User: The target is Modifier of suppressor tRNAs, from Ounavirinae, or possibly one domain of it: MKREINALVKPLTKTQLKAQIDKGGSLDTVYKECRRYGEILYKSDYEYTYTVNFKTNEKVTDLVTEIYISYKDLYWHFELVKGEVKTAGWSINKPAVVDL

The starting binder is this nanobody: EVQVVESGGGLVQPGGSLRLSCAASGFTSDSIIISMGWYRQAPGNQHERVAIIAENGRTKYPDSVKGRFTISRDNAKNTGYLQMNSLKSEDTAVYYCATLLRTEGGELVDYWGQGTQVTVSS

Modelled complex:
Amino acid sequence: MKREINALVKPLTKTQLKAQIDKGGSLDTVYKECRRYGEILYKSDYEYTYTVNFKTNEKVTDLVTEIYISYKDLYWHFELVKGEVKTAGWSINKPAVVDL
Amino acid sequence: EVQVVESGGGLVQPGGSLRLSCAASGFTSDSIIISMGWYRQAPGNQHERVAIIAENGRTKYPDSVKGRFTISRDNAKNTGYLQMNSLKSEDTAVYYCATLLRTEGGELVDYWGQGTQVTVSS
């Protein structure tokens, strides 16, 4: 049942996925498709601390999730904060960090 | 235009030390350096990665240099470094820096420097 429902969702082409990144489309759309059909090669969680009020020196720490996914002969890169995709990119060549 | 320039190579005796620098420039403030790596190539050999540092600060070294080489980066200067200690004749090579950047269109691209010669000889 679930696989039949998933088969009704038409995957985007490589060009359509790149356009979501390049032309201000939905990064979430790219991420969800890569997670659904792709292979996770590398995932890392790390903390990033930055100052939000320089007068008071108030700081915020965010948990950043970095993910590399192999899909459609590309290596997709995502950075998520609080479950939202903040950056996305792609590479023709396998990034060296994937082997860490 | 993105440029990557290595420096700090030279002639050193076995057991000596060198510090290589890798300066990246010519990219927009929207571009992010994702990782920096050092590679070396001796005549007749393929490239060997000798160090990599990821955005999260994790590093990796092959056994041939582990404990002797240390990679670091200074994000404020867009510069990476390779500290090479206890150098051996087999470390003789041209050393290249490669930086992985996310460009404006979303493509991740490795930019390579021209290389700097390191020669370890008595």

Where does it sit?

Reply: It lies across target strands bearing Tyr42, Tyr46, Glu66, His77, Glu79 and Thr87 to Ser91, and meets the target's Pro95 to Leu100 stretch, with Ile21 and Asp22 on a nearby helix. Numbering is sequential along each chain, rather than by an antibody scheme. All structures and binding changes here are a model's predictions, not measurements.

User: With the start as the incumbent, what does p.Arg58Lys do? This CDR2 arginine rests against target Leu100 and hydrogen-bonds to its backbone.

Reply: Predicted binding is essentially unchanged, so the incumbent stays. Lysine only grazes target Tyr42 and Leu100, suggesting that the hydrogen bond is dispensable.

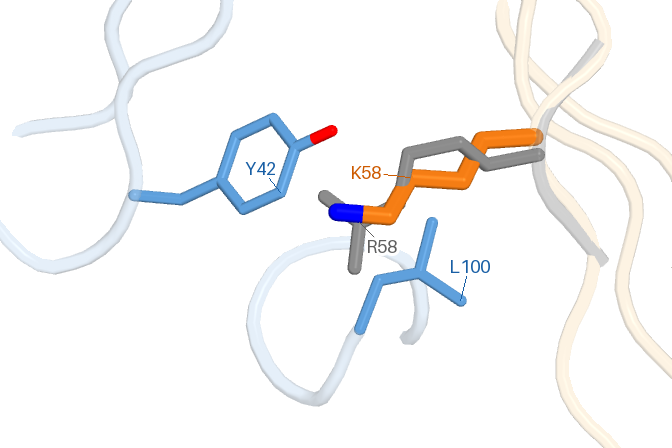
The p.Arg58Lys replacement, with the old side chain gray, the new one orange, and target Tyr42 and Leu100 blue. Here and below, any dashes link polar atoms that lie close in one sampled model; some don't hold up in repeat predictions, and the text doesn't count them.

User: What about p.Ile52Thr + p.Thr59Asn + p.Leu100Trp? Binder Ile52 touches target Ala96, binder Thr59 brushes target Leu100, and the binder's own Leu100, in CDR3, meets target Pro95.

Reply: This design is far less likely to bind, by the model, and has no reliable placement. Tryptophan may be too bulky, though the effects cannot be separated.

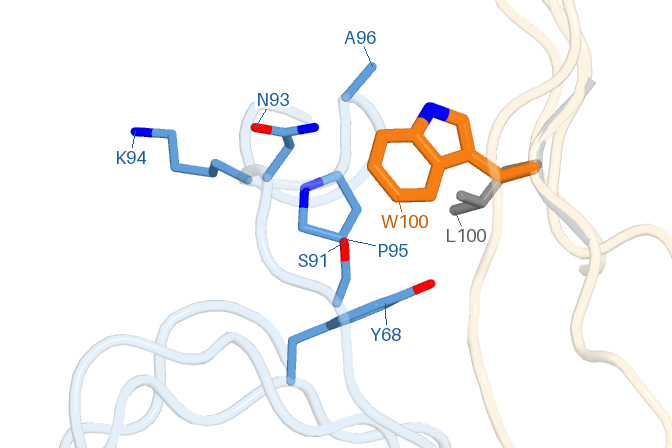
The p.Leu100Trp replacement overlaid on the incumbent's pose, near target Tyr68, Pro95 and Ala96.

User: And p.Arg58Lys + p.Leu100Ile + p.Arg102Ser? The old residues contact target Leu100, Pro95 and Thr87, respectively.

Reply: Predicted binding is greatly reduced, and the contacts are uncertain. Since the lysine is tolerated alone, suspicion falls on the CDR3 replacements at 100 and 102.

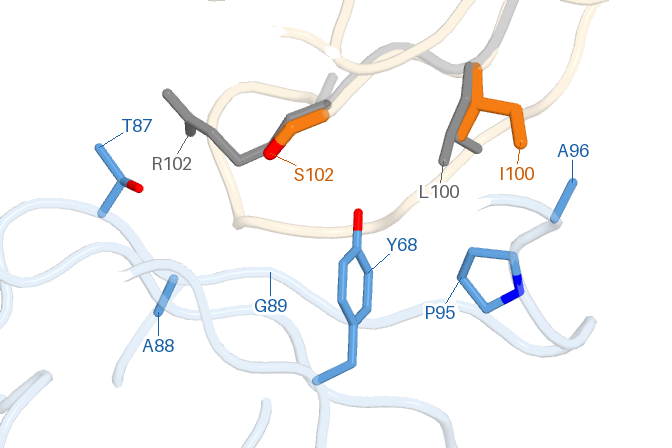
The p.Leu100Ile + p.Arg102Ser replacements on the incumbent's pose, near target Thr87 and Pro95.

User: How does p.Ile34Ser + p.Lys60Ile + p.Gly105Phe fare? In CDR1, Ile34 touches target His77. Binder Lys60 bonds to target Asp99's backbone and lies against target Leu100, while binder Gly105 skims target Ile21, Asp22 and Trp90.

Reply: The model makes it much less likely to bind and settles on no pose. Losing a nonpolar contact and the lysine's hydrogen bond could both contribute.

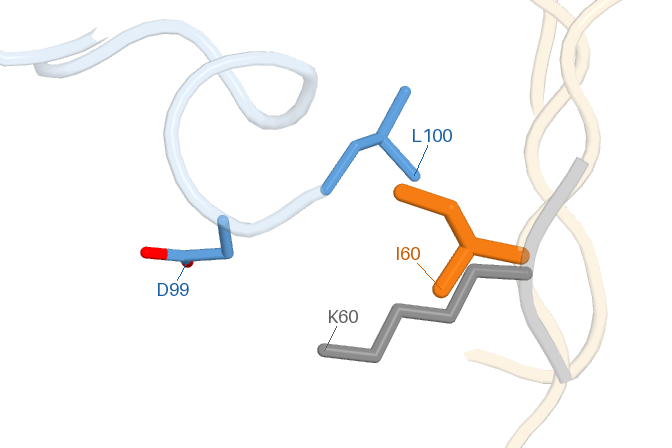
The p.Lys60Ile replacement on the incumbent's pose, beside target Asp99 and Leu100.

User: What does p.Leu100Val do alone, at the contact with target Pro95?

Reply: It sharply reduces predicted binding, leaving no dependable pose. Valine is also hydrophobic, but shorter and branched nearer the backbone, so leucine's reach and shape probably matter.

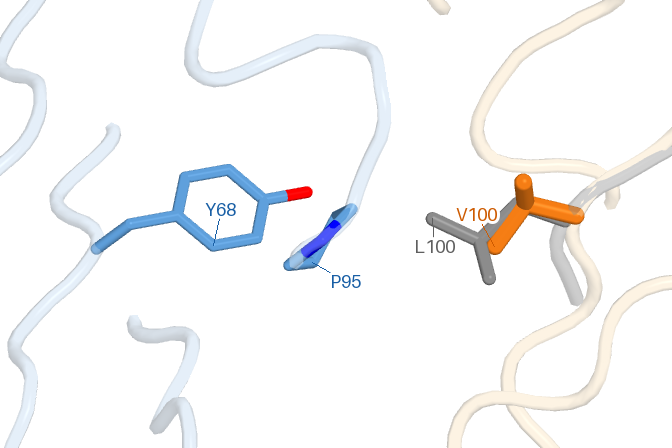
The p.Leu100Val replacement with target Tyr68 and Pro95.

User: And p.Ser35Gly + p.Leu100Gly + p.Glu107Ala? Binder Ser35 has no consistent partner, the leucine meets target Pro95, and binder Glu107 leans on target Trp90.

Reply: Binding is far less likely, by the model, and the placement is unclear. Trimming these side chains plausibly removes contact surface and loosens the loops.

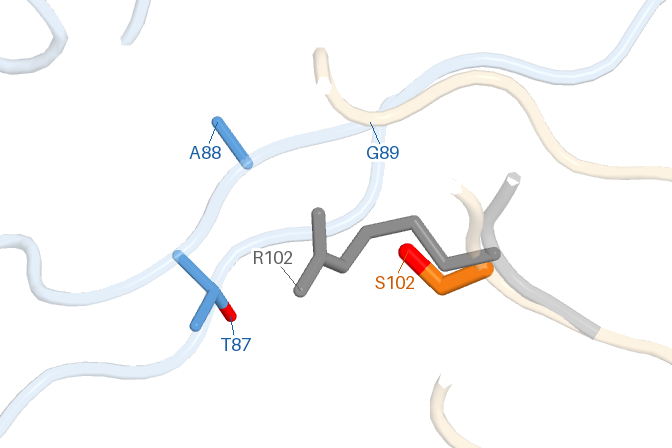
The p.Glu107Ala replacement on the incumbent's pose, near target Trp90 and Ile92.

User: What about p.Ile52Leu + p.Ala54Ile + p.Arg102Ser? The isoleucine touches target Ala96, the alanine grazes target Val97 and Leu100, and the arginine meets target Thr87.

Reply: Predicted binding is heavily reduced. With no trustworthy pose, crowding in CDR2 and loss of the arginine's contact are only possibilities.

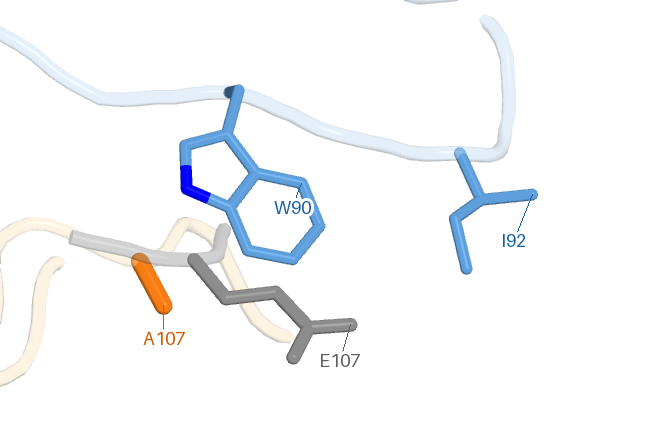
The p.Arg102Ser replacement on the incumbent's pose, beside target Thr87, Ala88 and Gly89.

User: What comes of p.Gly105Arg, where CDR3 lightly touches target Ile21, Asp22 and Trp90?

Reply: The design is less likely to bind, by the model. Arginine might be expected to suit the acidic target Asp22, but no firm pose emerges, so contacts cannot explain the result.

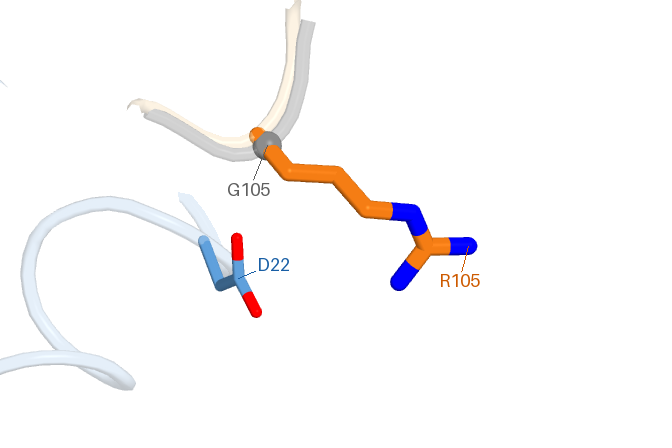
The p.Gly105Arg replacement with target Asp22.

User: And p.Glu107Pro, at the residue lying against target Trp90?

Reply: Predicted binding is greatly reduced, with the pose unresolved. The flanking binder residues, Gly106 and Leu108, form backbone hydrogen bonds with target Trp90, and proline may distort that pairing.

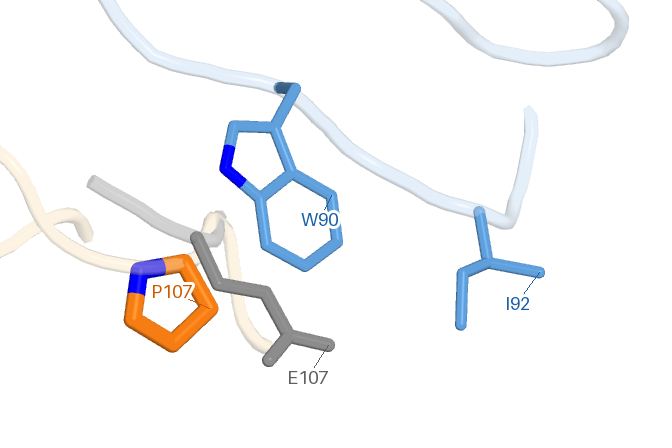
The p.Glu107Pro replacement on the incumbent's pose, near target Trp90 and Ile92.

User: How about p.Lys60Met + p.Glu107Leu + p.Leu108Ser? The lysine contacts target Asp99 and Leu100, the glutamate target Trp90, and the leucine target His77 and Gly89 to Ser91.

Reply: By the model, it is much less likely to bind and cannot be placed securely. Serine lacks leucine's nonpolar bulk and methionine lacks lysine's hydrogen-bonding tip, and either may matter.

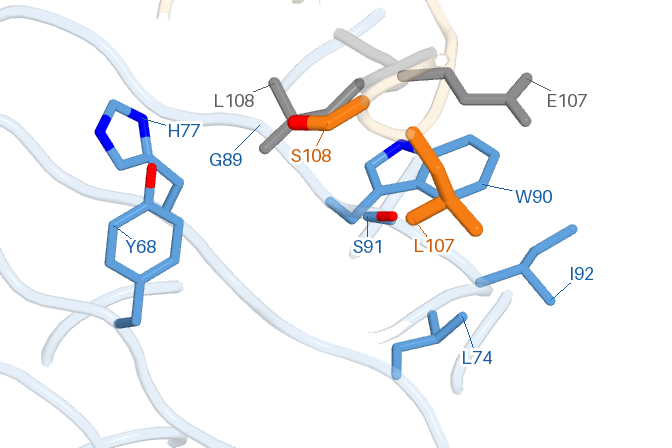
The p.Glu107Leu + p.Leu108Ser replacements on the incumbent's pose, near target His77, Trp90 and Ser91.

User: What about p.Ile33Pro + p.Ile34Leu + p.Gly105Arg? Binder Ile33 has no regular partner, binder Ile34 touches target His77, and the glycine skims target Ile21, Asp22 and Trp90.

Reply: Predicted binding is greatly improved, and this design becomes the incumbent. Binder Pro33 still lacks a regular partner, Leu34 keeps the contact with target His77, and Arg105 rests against target Asp22. Because the arginine alone is unfavorable, the CDR1 replacements probably help, perhaps by shaping their loop, but neither is isolated.

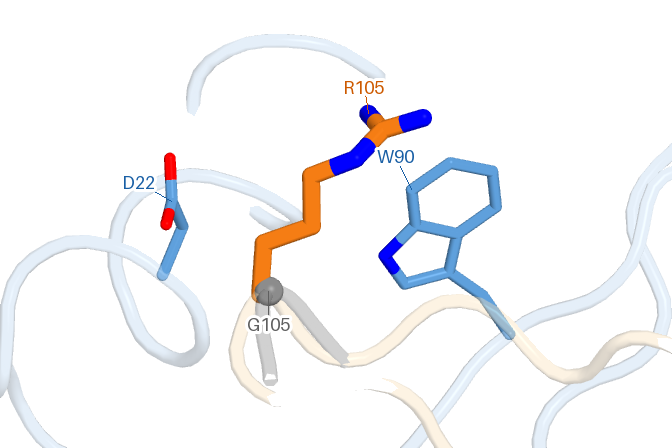
The p.Gly105Arg replacement with target Asp22 and Trp90.

User: On that incumbent, what does p.Glu55Arg do? This CDR2 glutamate touches target Tyr46, close to target Glu66 and Glu79.

Reply: The design is more likely to bind, by the model, and takes over as incumbent. Arg55 forms a salt bridge with target Glu79, probably turning repulsion into attraction. Binder Ser35 also gains contact with target Val97, while binder Asn56 loses its hydrogen bond to target Tyr42.

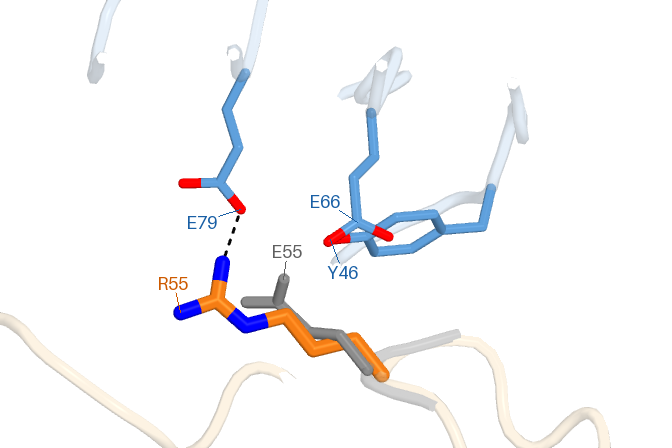
The p.Glu55Arg replacement with target Tyr46, Glu66 and Glu79.

User: And p.Ile52Leu + p.Arg102Asn + p.Gly106Ala? The isoleucine now touches target Ala96 and Val97, the arginine meets target Thr87, and the glycine pairs with target Trp90's backbone.

Reply: Predicted binding is reduced. Leu52 touches target Ala96 and Leu100, Asn102 bonds to target Ala88's backbone, and Ala106 keeps the pairing while reaching target Ile21. Binder Ser35 and Arg105 lose their contacts with target Val97 and Asp22, which may outweigh the gains.

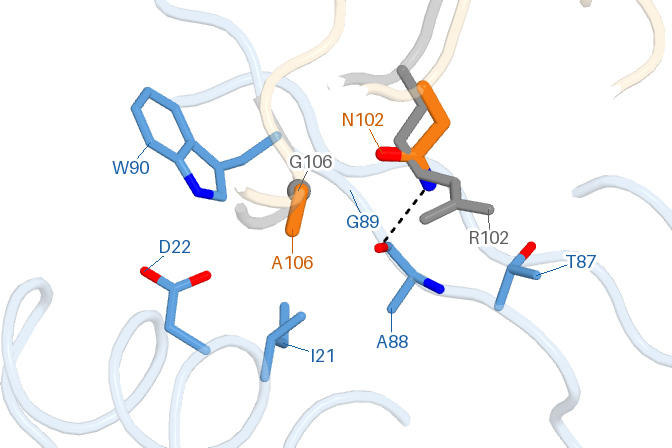
The p.Arg102Asn + p.Gly106Ala replacements with target Ile21, Thr87, Ala88 and Trp90.

User: How does p.Ser35Thr + p.Arg55Gly + p.Gly106Phe compare? The old residues engage target Val97, Glu79 and Trp90, respectively.

Reply: Predicted binding holds about level, and the incumbent stays. Thr35 only brushes target Ala96 and Val97, and the salt bridge disappears. Phe106 keeps the backbone pairing and lies against target Ile21 and Asp22, while binder Ile32 picks up target Tyr48, Glu66 and Glu79. Gains and losses appear to cancel.

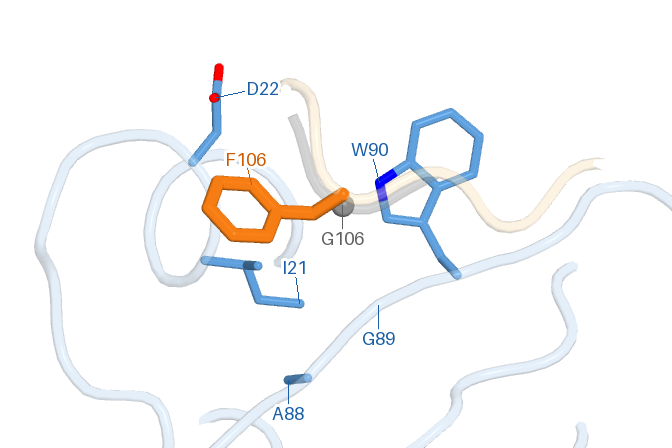
The p.Gly106Phe replacement with target Ile21, Asp22 and Trp90.

User: What about p.Gly106Asn alone, at that backbone pairing with target Trp90?

Reply: It is about as likely to bind, by the model, and is not carried forward. Asparagine preserves the pairing and bonds to target Ile21's backbone. Binder Arg55 gains bonds to target Tyr46 and Glu66, but binder Asn56 loses its bond to target Ser44, and Arg105 its contact with target Asp22. This looks like an even trade.

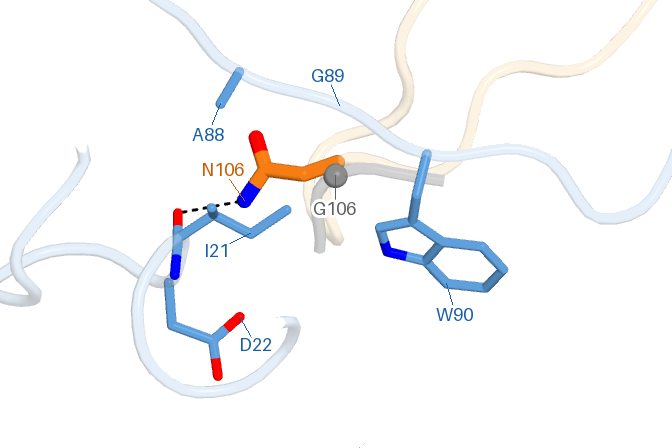
The p.Gly106Asn replacement with target Ile21, Asp22 and Trp90.

User: And p.Lys60Ser + p.Leu100Glu + p.Arg102Leu? The lysine holds target Asp99 and Leu100, the leucine target Pro95, and the arginine target Thr87.

Reply: Predicted binding is greatly reduced. Glu100 hydrogen-bonds to target Tyr68 instead of resting on Pro95, and Ser60 and Leu102 make only glancing contact. A charge at a nonpolar contact is plausibly costly, though all three replacements may contribute.

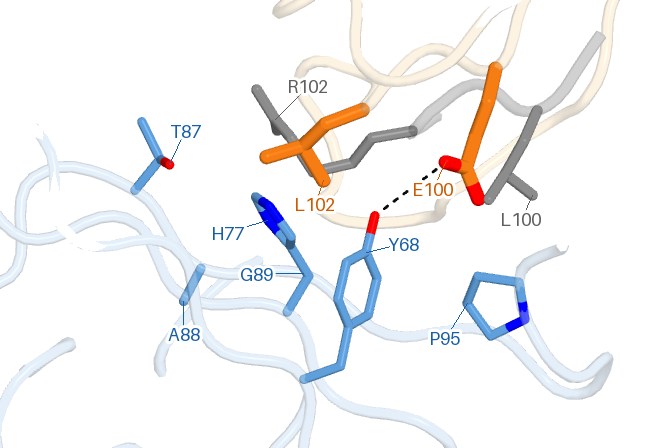
The p.Leu100Glu + p.Arg102Leu replacements with target Tyr68, Thr87 and Pro95.

User: What does p.Ala54Ile + p.Arg58His + p.Arg105Tyr do? The alanine grazes target Tyr42, Val97 and Leu100, and the arginines touch target Leu100 and Asp22, respectively.

Reply: The model makes this design less likely to bind. Ile54 presses against target Tyr42 and Val97, His58 merely skims target Tyr42, and Tyr105 still meets target Asp22. Losing the contacts of binder Arg58 with target Leu100 and binder Ser35 with target Val97 may be responsible.

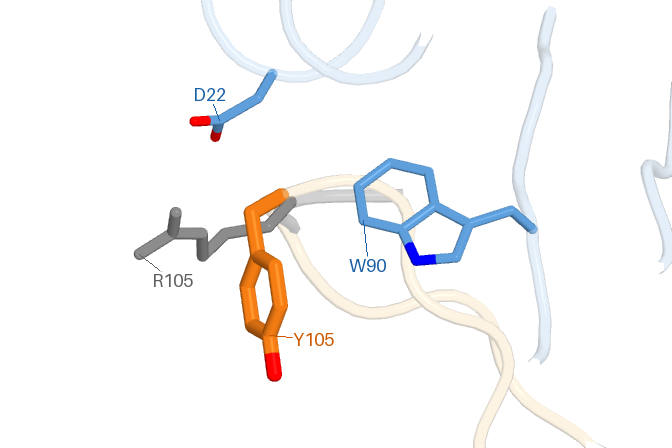
The p.Arg105Tyr replacement with target Asp22 and Trp90.

User: Which design ranks highest overall?

Reply: The incumbent carrying p.Ile33Pro + p.Ile34Leu + p.Glu55Arg + p.Gly105Arg has a confidently modelled interface and greatly improved predicted binding over the start. Its sequence is: EVQVVESGGGLVQPGGSLRLSCAASGFTSDSIPLSMGWYRQAPGNQHERVAIIARNGRTKYPDSVKGRFTISRDNAKNTGYLQMNSLKSEDTAVYYCATLLRTERGELVDYWGQGTQVTVSS

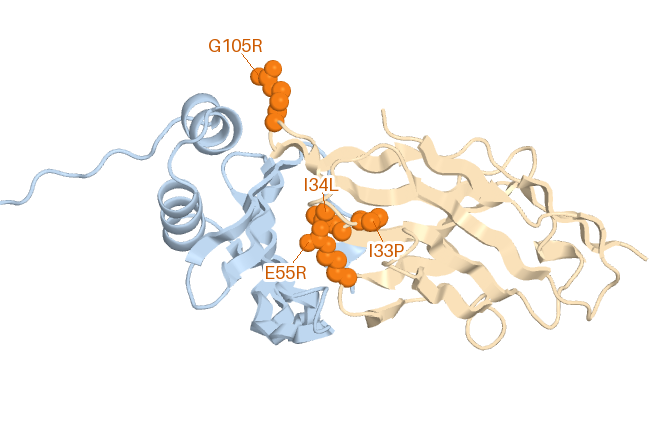
The whole complex, with the target pale blue, the binder pale orange, and side chains that differ from the start as orange spheres.

User: What does this target want from a binder?

Reply: The predictions favor a CDR3 whose backbone pairs with target Trp90 through positions 106 and 108, with binder Leu108 covering that strand and binder Leu100 against target Pro95. Position 106 tolerates asparagine, and phenylalanine in one combination. Arg105 beside target Asp22 is favored together with binder Pro33 and Leu34, but not alone.

In CDR2, they prefer arginine to glutamate at 55, facing target Glu66 and Glu79, and accept arginine or lysine at 58. Binder Ile52, Lys60 and Arg102 seem worth keeping, though they change only in combinations. The clearest things to avoid are proline at binder 107 and shortening binder Leu100, where even valine sharply reduces predicted binding.